The target is an EscN/YscN/HrcN family type III secretion system ATPase from Betaproteobacteria, possibly just one domain of it. The site is a patch of beta strands and adjoining loops, and the binder is an antibody Fv.

Target sequence: MSNLLSDFLSLLPGDPLLVGEVSSIADEIRIVTLPDGSTITAKGVAGVGQKVFVRGGVIHGIAPTLPIVEILV

Starting design: VH: EVKLEESGGGLVQPGGSMKLSCVASGFTSSNIRMNWVRQSPEKGLEWVAEIIDDENKAVTYYAESVKGRFTISSDKSKRSVYLQMNNLRAEDTGIYFCSLHLGFIDYWGQGTLVTVSS VL: QAVVTQESALTTSPGETVTLTCRSSTGAVTTDHGANWVQEKPDHLFTGLIGGTTRRGPGVPARFSGSLIGDKAALTITGAQTDDEAIYFCALRYSKYWVFGGGTKLTVL

The site's strands offer serines and threonines (S23, S24, T33, T39, T41) among isoleucines (I25, I29, I31, I40), with the acids E21 and D27 nearby. Target residues carry no prefix, while H: and L: mark the heavy and light chains, each numbered sequentially. All structures and outcomes here are computed, and none has been checked by experiment. Each candidate is compared with the parent, the best design so far.

Q: What does L:D32Y/L:R55W do in the light-chain loops?

A: It underperforms badly in silico, with no reliable pose. In the parent, L:D32 rests against I25 and hydrogen-bonds to the V48 backbone, while L:R55 forms a salt bridge with E21. Two bulky aromatics probably cannot replace those polar links, though either could be responsible.

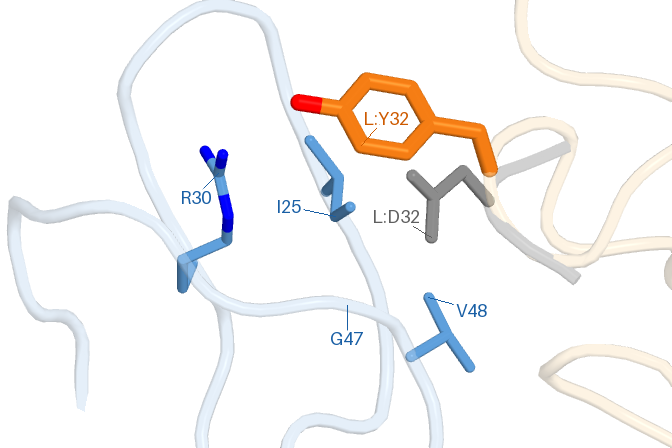
L:D32Y laid onto the parent's pose near I25, G47 and V48, with the old side chain gray, the new one orange and target residues blue. Each close-up shows one of several predicted models, with close polar atoms joined by dashes; the text goes by what most predictions agree on, which may be fewer bonds.

Q: How about H:I52M/H:G103R, in CDR-H2 and CDR-H3?

A: The modelled interface improves, and this becomes the parent. Where isoleucine only grazed the target, the flexible H:M52 settles against I31 and T41. H:R103 keeps glycine's backbone hydrogen bond with G37 and adds packing there, but gives up the bonds to S23 and T33. Closer packing may outweigh that loss, though neither substitution can be credited alone.

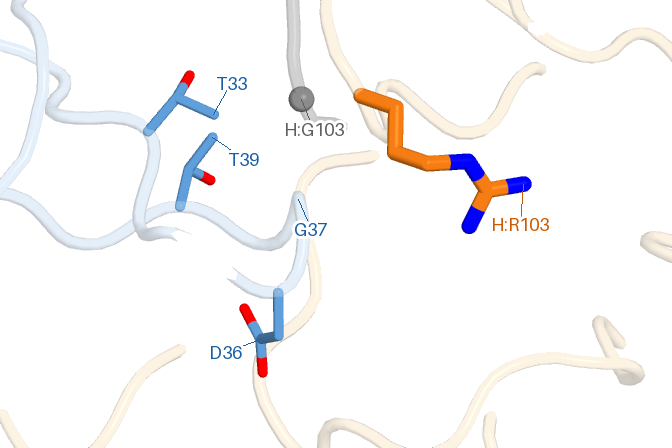
H:G103R with T33, G37 and T39.

Q: What happens with H:K57A in CDR-H2?

A: It outperforms in silico and is carried forward. The lysine had no stable contact, whereas alanine fits against T41. Its neighbours engage too: H:D54 packs against T41, and H:N56 reaches G57 and the T41 backbone. Removing a long cation, which lay near the target's K43 in the starting design, plausibly lets the loop sit closer.

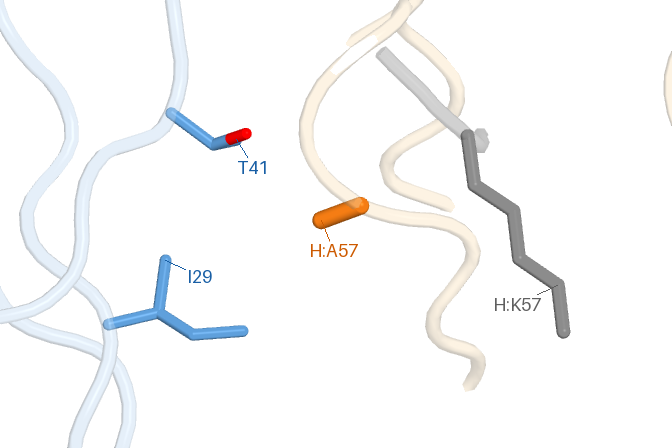
H:K57A with I29 and T41.

Q: And H:I32L, in CDR-H1?

A: The modelled interface deteriorates. Neither isomer touches the target consistently, yet elsewhere H:A57 leaves T41 and H:H101 loses S23 and T39, while a few other contacts form. The effect is presumably indirect, perhaps through loop shape.

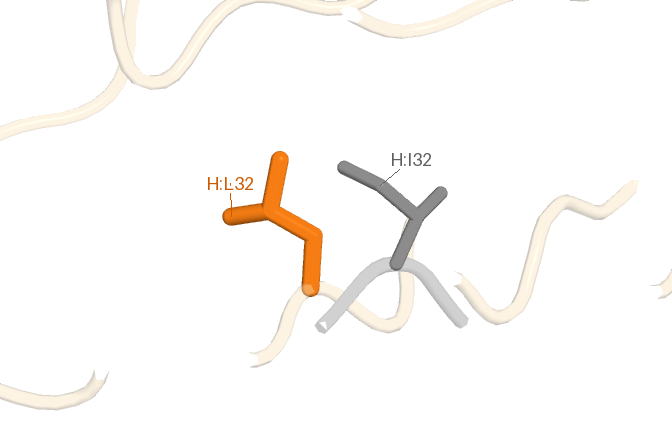
H:I32L, with no target residue close enough to be drawn.

Q: How does H:D54H/L:G52D fare?

A: It underperforms by a wide margin in silico. H:D54 hydrogen-bonded to both the side chain and backbone of T41, whereas histidine just leans on I40. L:D52, replacing a glycine that hardly met the target, bonds to T33, but the pose shifts and H:N31, H:R33 and H:N56 lose hydrogen bonds. Losing the hold on T41 is one likely cause.

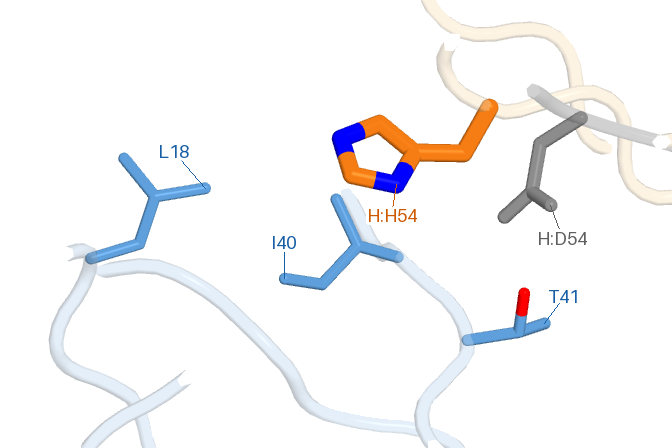
H:D54H with L18, I40 and T41.

Q: What comes of H:N56D/L:D32F?

A: The modelled interface deteriorates sharply, leaving no trustworthy pose. H:N56 had hydrogen-bonded to the T41 backbone, and aspartate lacks its amide donor. Phenylalanine cannot make L:D32's bond to V48. Either loss could matter.

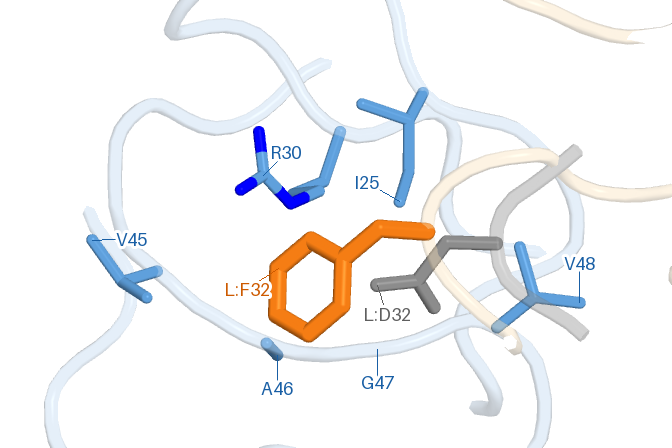
L:D32F with I25, G47 and V48.

Q: What about H:M52L/L:S95R, in CDR-H2 and CDR-L3?

A: It performs about the same in silico, so the parent stays. Leucine keeps methionine's contacts with I31 and T41 and trades A26 for I29. L:R95 retains the backbone bond with D27 and adds salt bridges to D27 and E28. These bring no net gain for the pair, perhaps because exposed charges are already well satisfied by water.

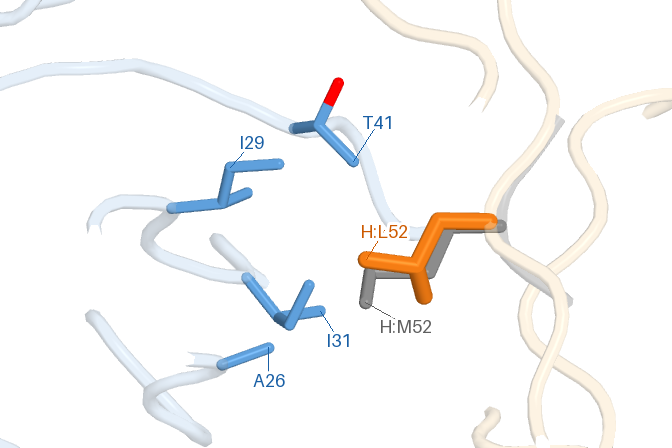
H:M52L with A26, I29, I31 and T41.

Q: Where does H:H101L/L:K96H lead, with a substitution in each CDR3?

A: It heavily underperforms in silico and finds no dependable pose. H:H101 hydrogen-bonded to S23 and lay against T39, and L:K96 lay against D27. Leucine has no polar group for the serine, and histidine is shorter than lysine and mostly neutral, so both are suspects.

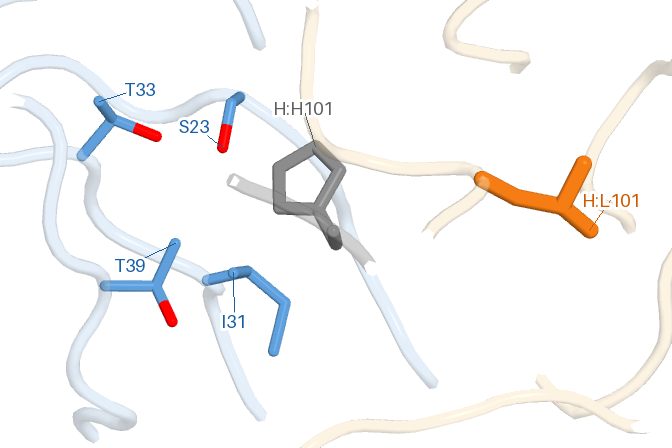
H:H101L laid onto the parent's pose near S23, I31, T33 and T39.

Q: What is the effect of H:F104L in CDR-H3?

A: The modelled interface deteriorates severely. Phenylalanine spans E21, S23 and T33, while leucine reaches only E21 and T33. A broad, flat ring seems to cover this strand surface in a way that a smaller, branched side chain cannot.

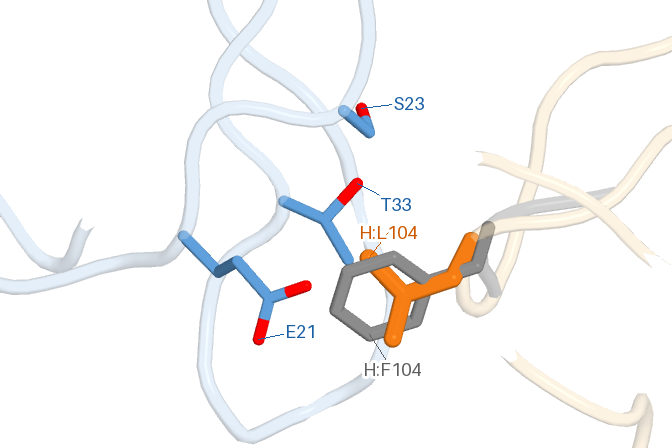
H:F104L with E21, S23 and T33.

Q: And H:S29E/H:F104T?

A: This pair falls far short of the parent in silico, with no credible pose. H:S29 only brushed S38, so glutamate adds charge at a marginal contact. Threonine removes the ring over E21, S23 and T33, which could be explanation enough given the leucine result.

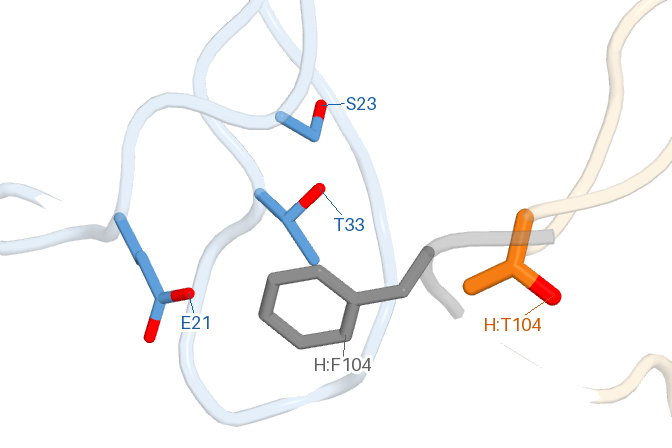
H:F104T with E21, S23 and T33.

Q: How does H:D54G turn out?

A: It underperforms greatly in silico. Glycine makes none of aspartate's contacts with T41, and H:N56 and H:A57 lose their grip as well. The aspartate appears to anchor this whole stretch of CDR-H2.

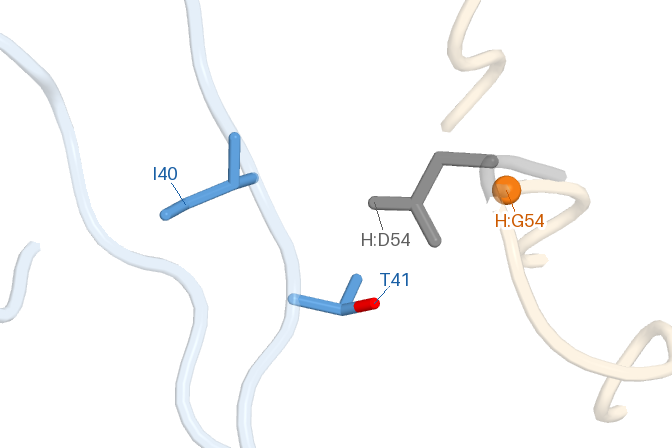
H:D54G with I40 and T41.

Q: What does H:R33F/H:M34V do in CDR-H1?

A: The modelled interface improves, making this the new parent. Arginine hydrogen-bonded to S24 and touched I31. Phenylalanine gives up the bond but spreads across I31, T39, I40 and T41, whose branched side chains suit a nonpolar ring. H:H101 gains a backbone bond to T39, and L:T31 meets V48. H:V34, like the methionine before it, has no lasting target contact, but an indirect contribution cannot be excluded.

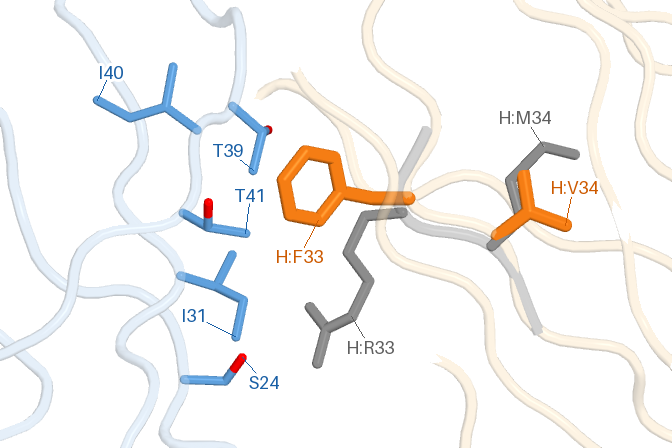
H:R33F/H:M34V with S24, I31, T39, I40 and T41.

Q: What follows from L:D32E in CDR-L1?

A: It underperforms in silico. Glutamate keeps the charge but loses the V48 backbone bond and only skims I25 and V48, and L:T31 also slips off V48. One extra methylene apparently misplaces the carboxylate.

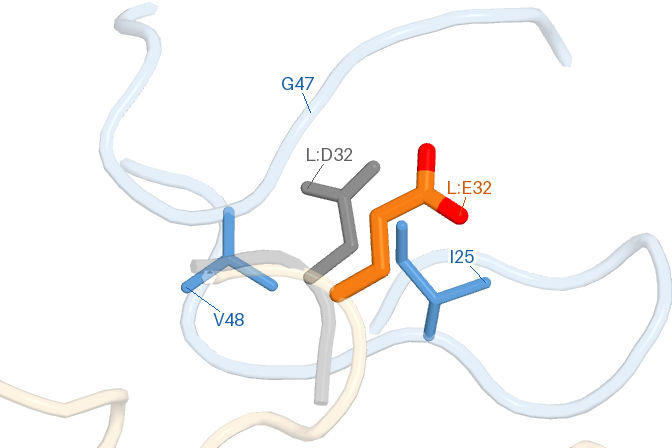
L:D32E with I25, G47 and V48.

Q: How about L:D32I/L:G52Y?

A: The modelled interface deteriorates steeply. Isoleucine touches V48 but loses aspartate's hydrogen bond and its contact with I25. Tyrosine presses against S23, which glycine hardly reached, and H:H101 loses its bond to that serine. Both the missing carboxylate and crowding may contribute.

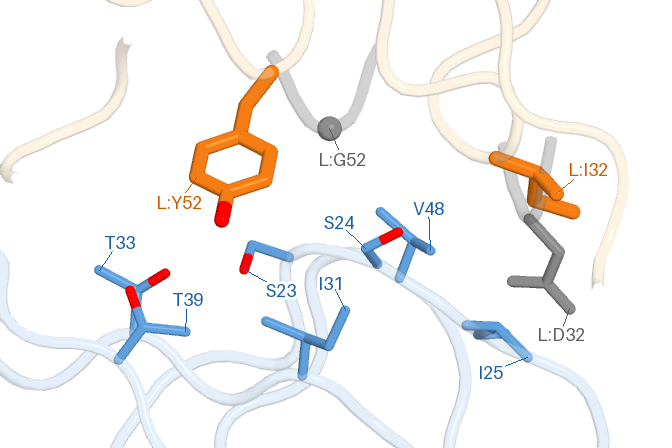
L:D32I/L:G52Y with S23, I25 and V48.

Q: What happens with H:D54N?

A: It drastically underperforms in silico, and no convincing pose emerges. Asparagine matches aspartate's size but is neutral and swaps an acceptor oxygen for a donor. Together with the glycine and histidine candidates, this suggests that the bonds to T41 need the carboxylate itself.

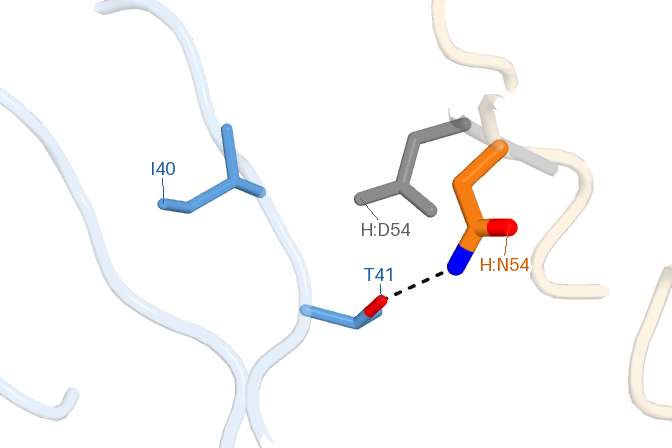
H:D54N with I40 and T41.

Q: And H:F33H/H:H101Y?

A: The modelled interface deteriorates. H:H33 keeps only I31 of phenylalanine's contacts. H:Y101 still bonds to S23 and adds packing against S24, I31 and T39, but loses the backbone bond to T39, and H:R103 loses its bond with G37. The smaller, polar ring at H:33 may cover too little, or tyrosine may displace CDR-H3.

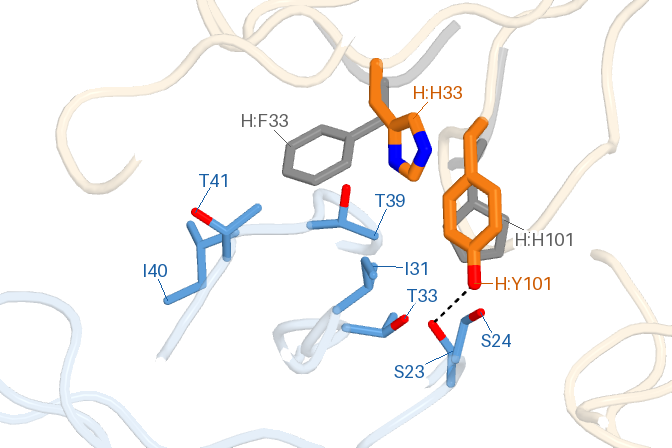
H:F33H/H:H101Y with S23, S24, I31, T39 and T41.

The best design overall carries H:R33F/H:M34V/H:I52M/H:K57A/H:G103R. It far outperforms the start in silico, and its interface is predicted with confidence.

Final design: VH: EVKLEESGGGLVQPGGSMKLSCVASGFTSSNIFVNWVRQSPEKGLEWVAEIMDDENAAVTYYAESVKGRFTISSDKSKRSVYLQMNNLRAEDTGIYFCSLHLRFIDYWGQGTLVTVSS VL: QAVVTQESALTTSPGETVTLTCRSSTGAVTTDHGANWVQEKPDHLFTGLIGGTTRRGPGVPARFSGSLIGDKAALTITGAQTDDEAIYFCALRYSKYWVFGGGTKLTVL

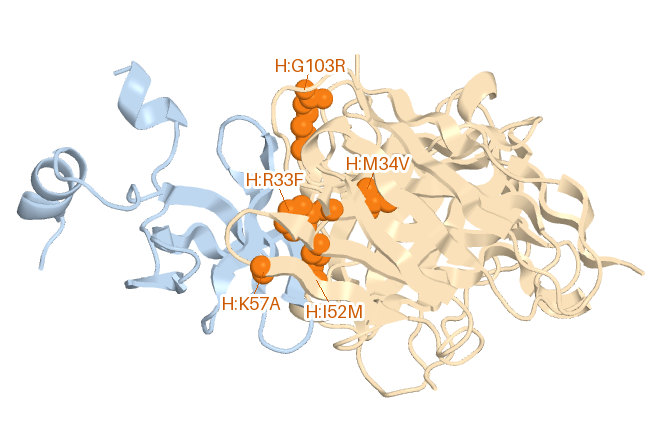
The final complex, with the target pale blue, the binder pale orange and side chains that differ from the start as orange spheres.

For this target, the predictions favor short carboxylates and aromatic rings in specific places. Single substitutions make the firmest case: aspartate at H:54 for T41, aspartate at L:32 for the V48 backbone, phenylalanine at H:104 over E21, S23 and T33, and a small residue at H:57. Paired substitutions point more tentatively to phenylalanine at H:33 across I31 and T39 to T41, methionine or leucine at H:52, and arginine at H:103 beside G37. They also support keeping H:H101 at S23, L:R55 at E21 and the glycine at L:52.

The models argue against shrinking either phenylalanine and against even conservative swaps such as H:D54N, L:D32E and H:I32L. Extra salt bridges near D27 show no predicted benefit in the one candidate that adds them.